# Reading a minibinder's interface, mutation by mutation

The surface this binder covers on protein-glutamate methylesterase/protein-glutamine glutaminase 2 includes a helix with exposed hydrophobic side chains, a short stretch of strand, and charged residues around them. The binder, 65 residues long, lays its third and fourth helices across this patch.

Target sequence: MNAKIKVLLVDDSAVVRQVLQQVLERDKNIEVIGAAADPIFAQLRMSKQWPDVIVLDVEMPRMDGITFLKKLMAERPTPVVMCSTLTSKGAQTSMKALAAGAVAVVAKPAVGVKEYLESAAGELIMEIKAAAKANMRNMPAATASAQSMALPAKFSADAVIPLRTGGVIAGANKIAALGTSTGGTQALEYVLTRLPRNCPGIVIVQHMPEKFTAAFAERLNSICELEILEAESGHQVAPGRALIAPGGKHMLLRRSGAQYFVEIMSGPPVNRHRPSVDVLFRSVAQAAGRNALGVIMTGMGDDGAKGLLEMRNAGALTIGQDERSCIVYGMPKEAAKIGAVTREISLERIPQCVLDMGASLTASAQRG

Starting binder: GSFSSLLFSPKGLFKAYKEFKSKGGTDYDFLDFLRKLARENPEYQDEIESFFEEVLFLIFLKENQ

The predicted pose of the binder on its target:
Amino acid sequence: MNAKIKVLLVDDSAVVRQVLQQVLERDKNIEVIGAAADPIFAQLRMSKQWPDVIVLDVEMPRMDGITFLKKLMAERPTPVVMCSTLTSKGAQTSMKALAAGAVAVVAKPAVGVKEYLESAAGELIMEIKAAAKANMRNMPAATASAQSMALPAKFSADAVIPLRTGGVIAGANKIAALGTSTGGTQALEYVLTRLPRNCPGIVIVQHMPEKFTAAFAERLNSICELEILEAESGHQVAPGRALIAPGGKHMLLRRSGAQYFVEIMSGPPVNRHRPSVDVLFRSVAQAAGRNALGVIMTGMGDDGAKGLLEMRNAGALTIGQDERSCIVYGMPKEAAKIGAVTREISLERIPQCVLDMGASLTASAQRG
Amino acid sequence: GSFSSLLFSPKGLFKAYKEFKSKGGTDYDFLDFLRKLARENPEYQDEIESFFEEVLFLIFLKENQ
């Protein structure tokens, strides 16, 4: 018999704690070992029985949840899944928690058990199971103090006029497509903060609920040299720009001549995800072919594996994040298992792989 | 012992709350007092937490009138 995942709930609402406990106890592989109204009571419970995963709300009356999380990560790193409201305030607070070392964010119940089971409970259960497998030693060191300085407001021509091809003329138009889930916000921050403005255009799926992807893009934009946007239909994919698929929708890469742009579409979840990495990668295979680099990174499950295989079959370069550097070696493992991955590389080498594609664009232009 | 359990009963904690408020303390200040009390008296954490939740509910009622 497999040992159950021991979960501790921390939320100041008795109703939320009751709903979460009832929902989680329906899963035979999860045991709720406690539910606390505040980090102090959580810490007291943890001293008696340490959990495998903590489900934490940081929207408590005092923002002690962030302080608790930082202390936890410094003293005894334990996987934390944020359970937060689908509001702009909840999203902003959850971004602070992800920066402090939480591995994922899910929506918390706004209504009773039945309604939650039909909406977000499946996502919560999946993220708990992923978090239980997280290698917390692979959590990147926080760079918030050096990266919290706001970069100047970034220019976006899409609000005024569409981007044209002027800056990238000769050679193949190259793009990178990145797919992530649990631990992915940290992995994406690591990669994107190390890329210069002249890198290839980037399209990204991070499994994340509606509202949270906007806050995530905004934070990344403030700490990166790149322009980072939550994608809207018609946004061009261009050097120095990264587009993040909005939570609750799918994102597809499209081509018009030598230009790439994205289309945001409604639809059912794919592989239980919306946005789905498979949807993005399939569209990249069709629109960009050999002009694409596909990178599948930390996360649980198999979303993205088939799409990455389609990219490989279309002539794209395909990379999986290696096990040693993954927080959760799931999605890259599944992609490798079906032959979708040409090379497995460490997180630390991914920025250079993206840049090498950009150097190819530059070298092509110089030779031509 | 039994004296300590009476002090941390619902009645005992409510009496402490009323006394705290009579001296001008806020509900948020009393939450901080309860956090300190829990840290110093971990054997009574359940009783203290139960009253902590009652104060949270009172704050909720006042802020959502």
């Amino acid at each position: 018999m497999n040992a159950k995942i021991k979960v501790l709930l921390v939320d100041d609402s008795a109703v939320v704690r009751q709903v979460l406990q009832q929902v989680l106890e329906r899963d035979k592989n999860i045991e709720v070992i406690g539910a606390a109204a505040d980090p102090i009571f959580a810490q007291l419970r943890m001293s008696k029985q340490w959990p495998d995963v903590i489900v934490l709300d940081v929207e408590m009356p005092r923002m002690d949840g962030i302080t608790f999380l930082k202390k936890l990560m410094a003293e005894r790193p334990t996987p934390v899944v944020m359970c937060s409201t689908l509001t702009s305030k909840g999203a902003q607070t959850s971004m602070k928690a992800l920066a402090a070392g939480a591995v994922a964010v899910v929506a918390k119940p706004a209504v009773g058990v039945k309604e939650y089971l039909e909406s977000a409970a499946g996502e919560l259960i999946m993220e708990i199971k992923a978090a239980a497998k997280a290698n917390m030693r692979n959590m990147p060191a926080a760079t918030a103090s050096a990266q919290s300085m706001a970069l100047p407001a970034k220019f976006s021509a899409d609000a005024v006029i569409p981007l044209r091809t002027g800056g990238v003329i000769a050679g193949a138009n190259k793009i990178a497509a990145l797919g992530t889930s649990t631990g992915g916000t940290q992995a994406l921050e690591y990669v994107l903060t190390r890329l210069p403005r002249n890198c290839p255009g980037i399209v990204i799926v991070q499994h994340m609920p509606e509202k949270f992807t906007a806050a995530f893009a905004e934070r990344l934009n403030s700490i990166c040299e790149l322009e980072i946007l939550e994608a809207e239909s018609g946004h061009q994919v261009a050097p120095g720009r990264a587009l993040i698929a909005p939570g609750g929708k799918h994102m597809l890469l499209r081509r018009s001549g030598a230009q790439y742009f994205v289309e945001i579409m409604s639809g059912p979840p794919v592989n239980r995800h919306r946005p789905s990495v498979d949807v993005l990668f399939r569209s990249v295979a069709q629109a960009a072919g050999r002009n694409a680099l596909g990178v599948i990174m930390t996360g649980m499950g198999d979303d993205g594996a088939k799409g990455l295989l389609e990219m490989r079959n279309a002539g794209a370069l395909t990379i999986g994040q290696d096990e040693r550097s993954c927080i959760v070696y799931g999605m890259p493992k599944e992609a490798a298992k079906i032959g979708a991955v040409t090379r497995e590389i460490s997180l630390e080498r991914i920025p250079q792989c993206v840049l090498d594609m950009g150097a190819s664009l530059t070298a092509s232009a110089q030779r031509g | 012992g039994s004296f300590s359990s009476l002090l941390f009963s619902p009645k005992g904690l409510f009496k402490a709350y009323k006394e705290f408020k009579s001296k001008g303390g806020t509900d948020y200040d009393f939450l901080d007092f309860l956090r300190k009390l829990a840290r110093e008296n971990p054997e009574y954490q359940d009783e203290i937490e139960s009253f902590f939740e009652e104060v949270l509910f009172l704050i909720f009622l006042k802020e959502n009138q």

Nothing here is measured in a lab: every structure and every outcome is a computed prediction. All mutations are in the binder, and each variant is made from and compared with the template, the best design so far.

## The two contact helices

How does glutamate 53 to aspartate alter the way the binder recognises the target? Predicted recognition improves. Glu53, on the fourth helix, forms a salt bridge with target Arg17 and touches target Ala37; Asp53 keeps only the bridge. The shorter side chain may hold the same charge in place with less flexibility to give up. This variant becomes the template.

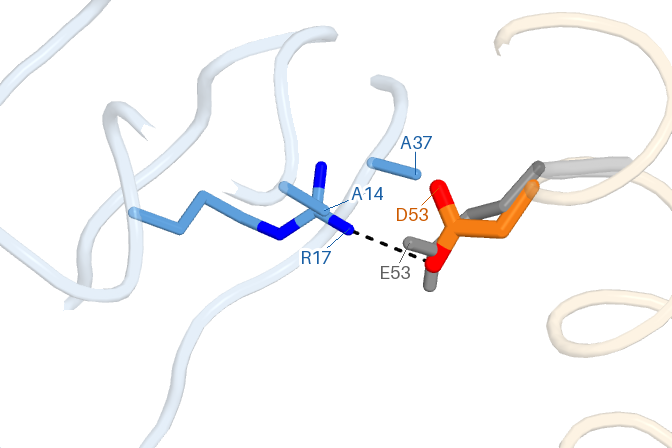
Glutamate 53 to aspartate, with the old side chain in gray, the new one in orange, and target Ala14, Arg17 and Ala37 in blue. Here and below, any dashes link polar atoms that lie close in one sampled model; the discussion ignores those that don't recur across predictions.

Does combining alanine 38 to lysine, isoleucine 48 to leucine and aspartate 53 to phenylalanine sacrifice binding strength? Yes, a great deal of predicted strength is lost. In the template, Ala38 and Ile48 rest against target Phe41 while Asp53 pairs with target Arg17. The variant cannot be placed reliably on the target. Losing the acid and crowding Phe41 are both plausible causes, but they cannot be separated here.

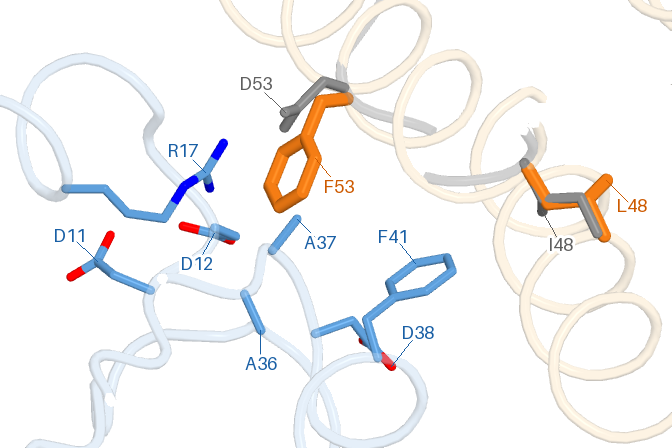
Aspartate 53 to phenylalanine and isoleucine 48 to leucine, overlaid on the template's pose near target Arg17, Ala37 and Phe41.

Put plainly, do arginine 35 to histidine, alanine 38 to aspartate and arginine 39 to leucine together help or harm? They harm predicted binding severely. On the template's third helix, Arg35 bridges to target Asp38 and Asp64, both arginines touch target Ile40, and Ala38 meets target Phe41. No dependable arrangement emerges for the variant. It may suffer from losing those bridges or from placing an acid against a hydrophobic ring.

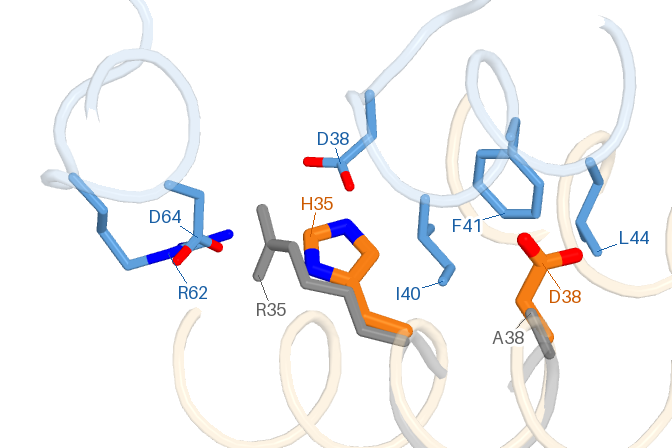
Arginine 35 to histidine and alanine 38 to aspartate, overlaid on the template's pose near target Asp38, Ile40, Phe41 and Asp64.

Would the tyrosine 28 to methionine variant bind less well than the template? Yes, it is predicted to bind far less well. Tyr28, on the third helix, lies against Pro61 in a target loop, and with methionine the binder's placement becomes uncertain. Aromatic rings stack well on proline, and a flexible chain is probably a poor substitute for that flat face.

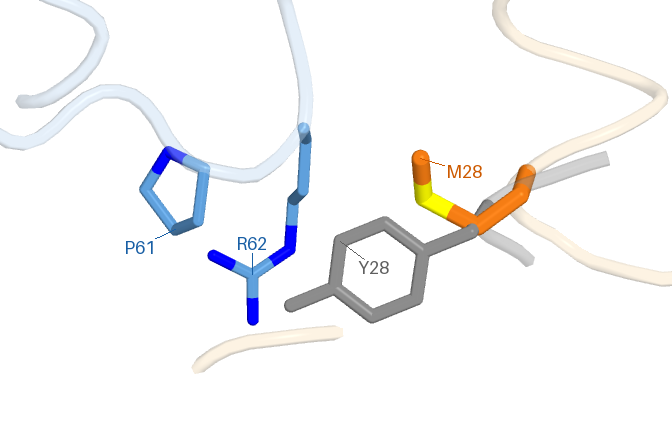
Tyrosine 28 to methionine, beside target Pro61 and Arg62.

## Around the target's hydrophobic helix

How does glutamine 45 to tryptophan change binding? It leaves predicted binding about as it is. Gln45, on the fourth helix, touches target Leu44. Trp45 also reaches target Arg45, and binder Arg35 gains a hydrogen bond to the backbone of target Pro61. The added contacts bring no evident benefit, so the template keeps glutamine.

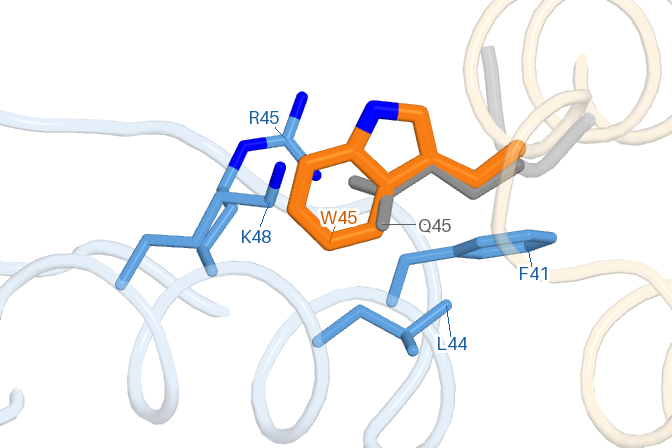
Glutamine 45 to tryptophan, with target Phe41, Leu44, Arg45 and Lys48.

How does alanine 38 to valine alter recognition of the target? Modelled recognition improves. From the third helix, Ala38 reaches only target Phe41, whereas Val38 also meets target Ile40 and Leu44. Its small branched side chain seems to fill space that alanine leaves empty. Val38 joins the template.

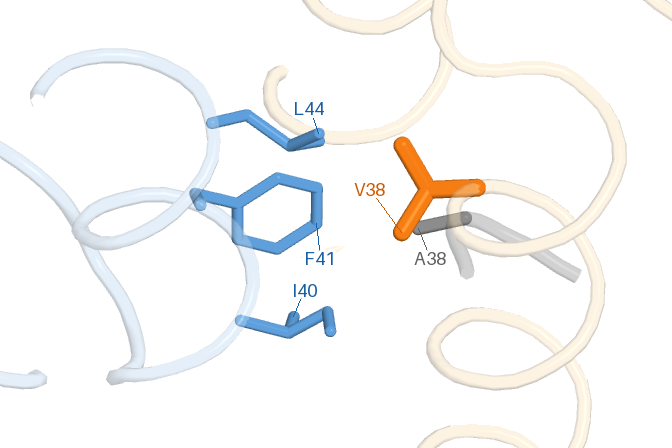
Alanine 38 to valine, with target Ile40, Phe41 and Leu44.

Do arginine 39 to glutamine, glutamate 49 to leucine and aspartate 53 to tryptophan together sacrifice binding strength? Yes, computed strength falls sharply. The template's Arg39 only grazes target Ile40, but its Glu49, on the fourth helix, hydrogen bonds to the backbone of target Ala37, leans on target Phe41 and bridges to target Arg45. Leucine cannot make those polar links, nor can tryptophan replace the salt bridge to target Arg17. These losses may be why the variant has no convincing placement.

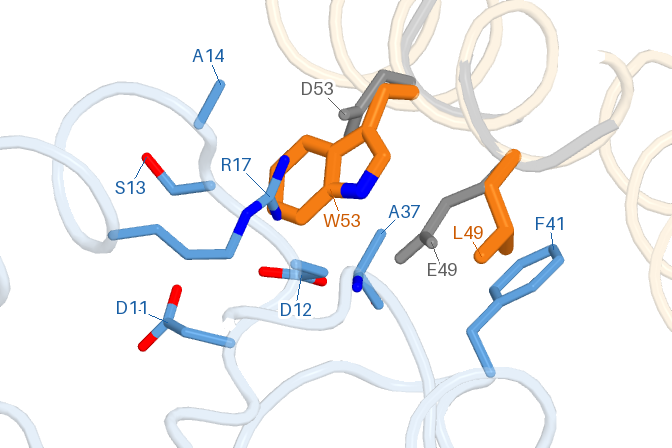
Glutamate 49 to leucine and aspartate 53 to tryptophan, overlaid on the template's pose near target Arg17, Ala37 and Phe41.

Does a variant with arginine 39 to histidine, glutamine 45 to asparagine and glutamate 49 to lysine help or harm binding? It does great harm in the prediction. Where it would sit is unclear. Lys49 would bring a positive charge toward target Arg45, and Asn45 might fall short of the hydrogen bond that Gln45 now makes to the backbone of target Phe41. The light touch of Arg39 on target Ile40 looks less important, though no mutation is tested alone.

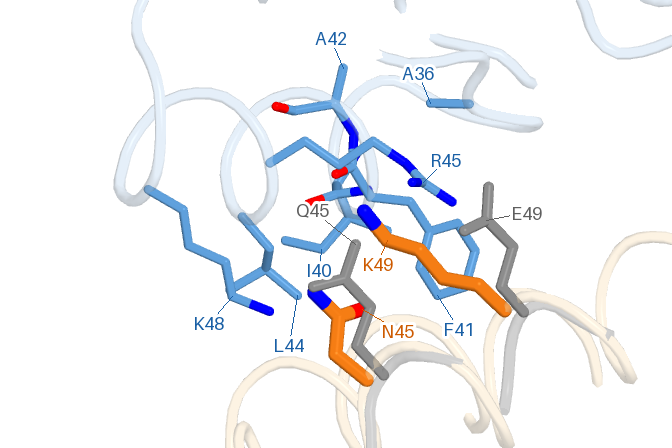
Glutamate 49 to lysine and glutamine 45 to asparagine, overlaid on the template's pose near target Phe41, Leu44 and Arg45.

## The fourth helix, its neighbours and the binder's tail

Would the glycine 1 to serine variant bind less well than the template? No, it is expected to bind about as well. Neither residue makes lasting contact with the target from this terminal loop, and Gly1 stays.

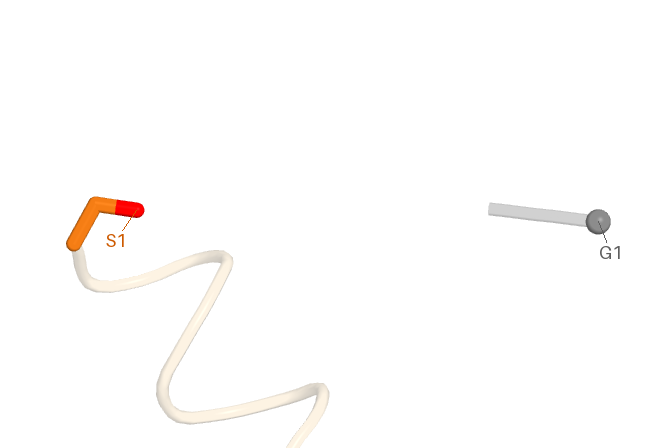
Glycine 1 to serine, with the old binder overlaid on the new pose and no target residue close enough to draw.

Briefly, how does glutamate 49 to glutamine change binding? It erodes predicted binding badly. Gln49 keeps the contacts with target Ala37 and Phe41, adds a hydrogen bond to the backbone of target Ala35, and touches target Ala36. However, its link to target Arg45 is a hydrogen bond instead of a salt bridge. Elsewhere, binder Gln45 and Asp46 take up polar contacts with that arginine, and binder Val38 loses target Ile40. The lost charge may matter in this setting, but the contacts do not explain so large a drop.

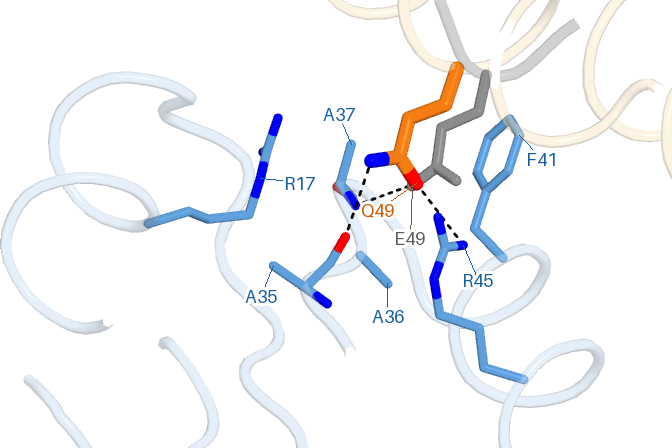
Glutamate 49 to glutamine, with target Ala35, Ala36, Ala37, Phe41 and Arg45.

How does glutamine 45 to isoleucine alter recognition? Predicted recognition improves. Ile45 gives up the hydrogen bond to the backbone of target Phe41 and nestles against target Phe41, Leu44 and Arg45, while binder Asp46 gains a salt bridge to that arginine. A compact hydrophobic side chain apparently suits this surface better than glutamine or bulky tryptophan. Ile45 is carried forward.

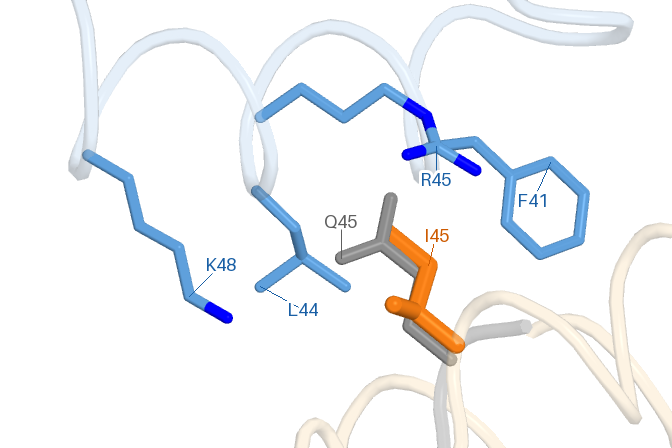
Glutamine 45 to isoleucine, with target Phe41, Leu44, Arg45 and Lys48.

Does combining arginine 39 to leucine, glutamate 49 to glutamine and glutamate 54 to phenylalanine sacrifice binding strength? No, predicted strength improves, and all three enter the template. Where Arg39 merely brushes target Ile40, Leu39 settles against target Ile40 and Leu44, although binder Val38 loses Ile40. Gln49 again hydrogen bonds to target Arg45 and the backbone of target Ala35 and Ala37. Position 54, on the fourth helix, has no stable target contact before or after.

Better packing by Leu39 is a tempting explanation, but no variant isolates it. Notice that Gln49, so costly alone in an earlier template, is accommodated here: a mutation's effect can depend on its company.

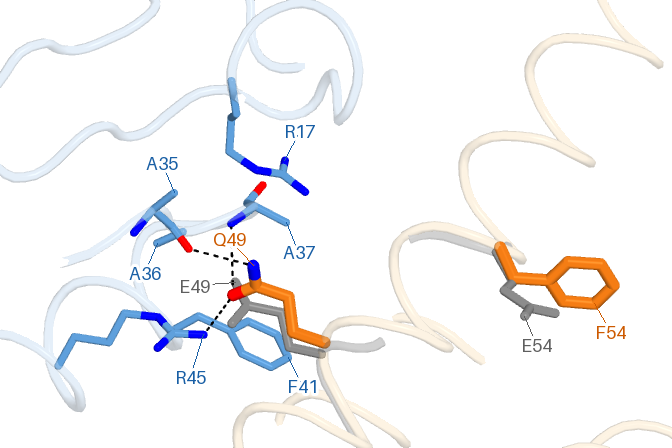
Glutamate 49 to glutamine and glutamate 54 to phenylalanine, with target Ala35, Ala37, Phe41 and Arg45.

Plainly, does phenylalanine 3 to tyrosine help or harm? Neither, really, according to the prediction. This loop position has no persistent contact with the target, with or without the hydroxyl, and the template keeps Phe3.

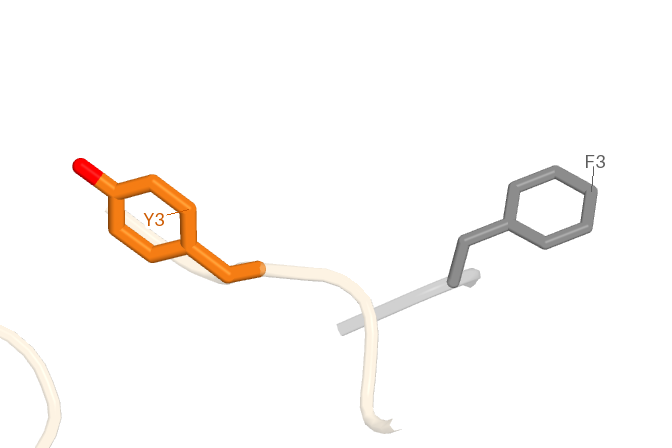
Phenylalanine 3 to tyrosine, with the old binder overlaid on the new pose and no target residue near enough to show.

## Opposite target Arg17

Would the aspartate 53 to glutamate variant bind less well than the template? Yes, it is predicted to bind less well. Glu53 keeps the salt bridge to target Arg17 and adds packing against it, so no missing contact accounts for the decline. The result mirrors the first variant and suggests that the shorter acid better fits the spacing.

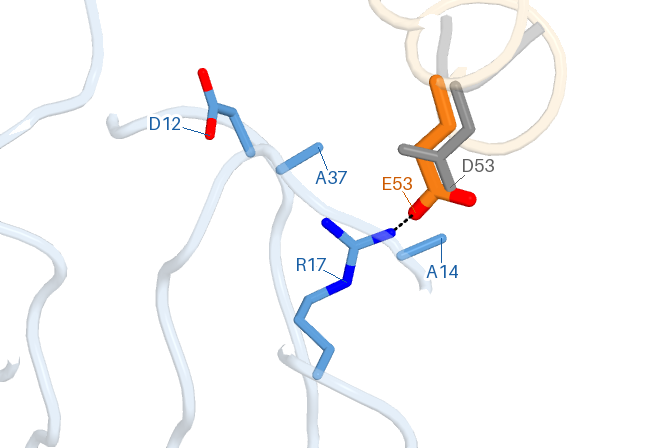
Aspartate 53 to glutamate, with target Asp12, Ala14, Arg17 and Ala37.

In short, how does aspartate 53 to glutamine change binding? It erodes modelled binding. Gln53 touches target Ala14 but offers target Arg17 a neutral hydrogen bond in place of the salt bridge. Both the extra length and the missing charge may count against it, and Asp53 stays.

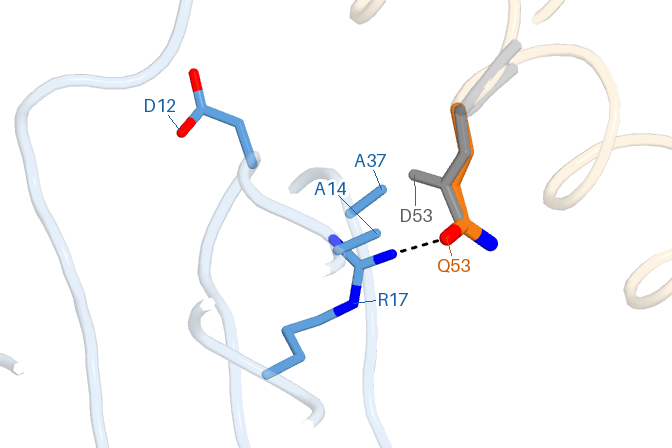
Aspartate 53 to glutamine, with target Asp12, Ala14, Arg17 and Ala37.

## Opposite target Phe41 and Leu44

How does valine 38 to isoleucine alter recognition? Computed recognition worsens. Both side chains touch target Phe41 and Leu44, but with Ile38 the neighbouring binder Leu39 loses its contact with Leu44. The extra carbon may crowd a space that valine already fills.

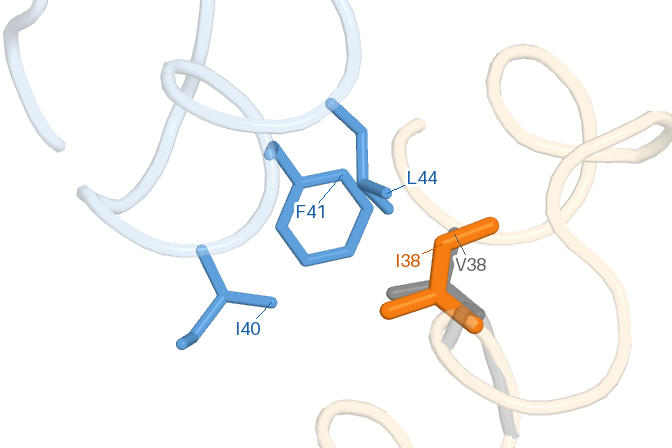
Valine 38 to isoleucine, with target Ile40, Phe41 and Leu44.

Do valine 38 to isoleucine, leucine 39 to phenylalanine and isoleucine 45 to tyrosine together sacrifice binding strength? Yes, predicted strength drops steeply. Ile38 and Tyr45 keep their predecessors' partners, and Tyr45 adds a hydrogen bond to the backbone of target Phe41. Yet Phe39 loses target Ile40 and only skims target Leu44, while binder Gln49 loses its hydrogen bond to target Arg45. Together, the larger side chains probably overfill the patch.

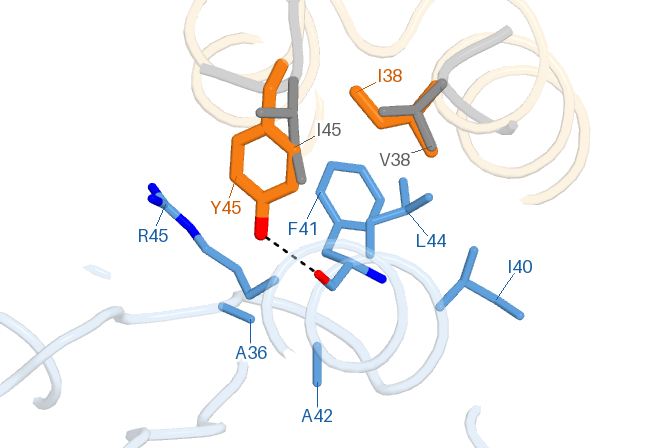
Isoleucine 45 to tyrosine and valine 38 to isoleucine, with target Ile40, Phe41, Leu44 and Arg45.

## The whole interface

The best design carries Val38, Leu39, Ile45, Gln49, Asp53 and Phe54. Its interface is modelled with confidence, and it is predicted to bind far better than the starting binder.

Final binder: GSFSSLLFSPKGLFKAYKEFKSKGGTDYDFLDFLRKLVLENPEYIDEIQSFFDFVLFLIFLKENQ

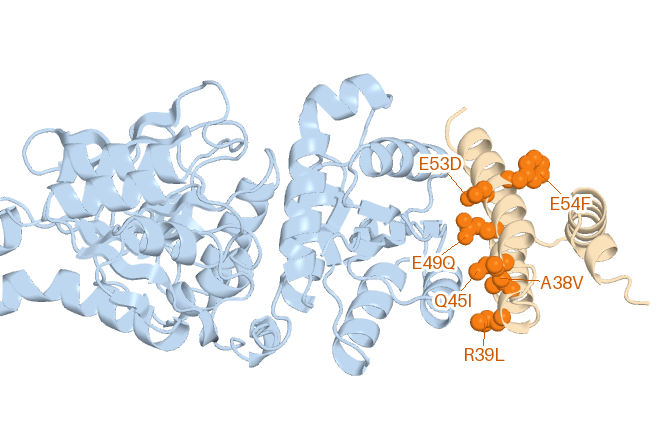
The final complex, with the target in pale blue, the binder in pale orange and the side chains that differ from the start as orange spheres.

The predictions favor compact hydrophobic side chains over target Ile40, Phe41 and Leu44. Binder Val38 and Ile45 each have direct support, Leu39 is supported only as part of a group, and Ile48 and Phe52 complete the cover.

Around that core, they favor aromatic Tyr28 by the target's Pro61 and Arg62 loop, and the short acid Asp53 opposite target Arg17. The best design also pairs binder Asp32, Arg35 and Asp46 with target Arg62, Asp38 and Arg45, respectively. Binder position 49 appears to need a polar side chain that reaches both the target's backbone and its Arg45, with glutamine favored only alongside other mutations.

The predictions argue against lengthening or neutralising binder Asp53, replacing the ring of Tyr28 with a flexible chain, and going beyond valine's size at position 38. Less certainly, since the evidence comes from combined mutations, they discourage a charge at binder position 38, leucine or lysine at 49, and aromatic rings at both 39 and 45.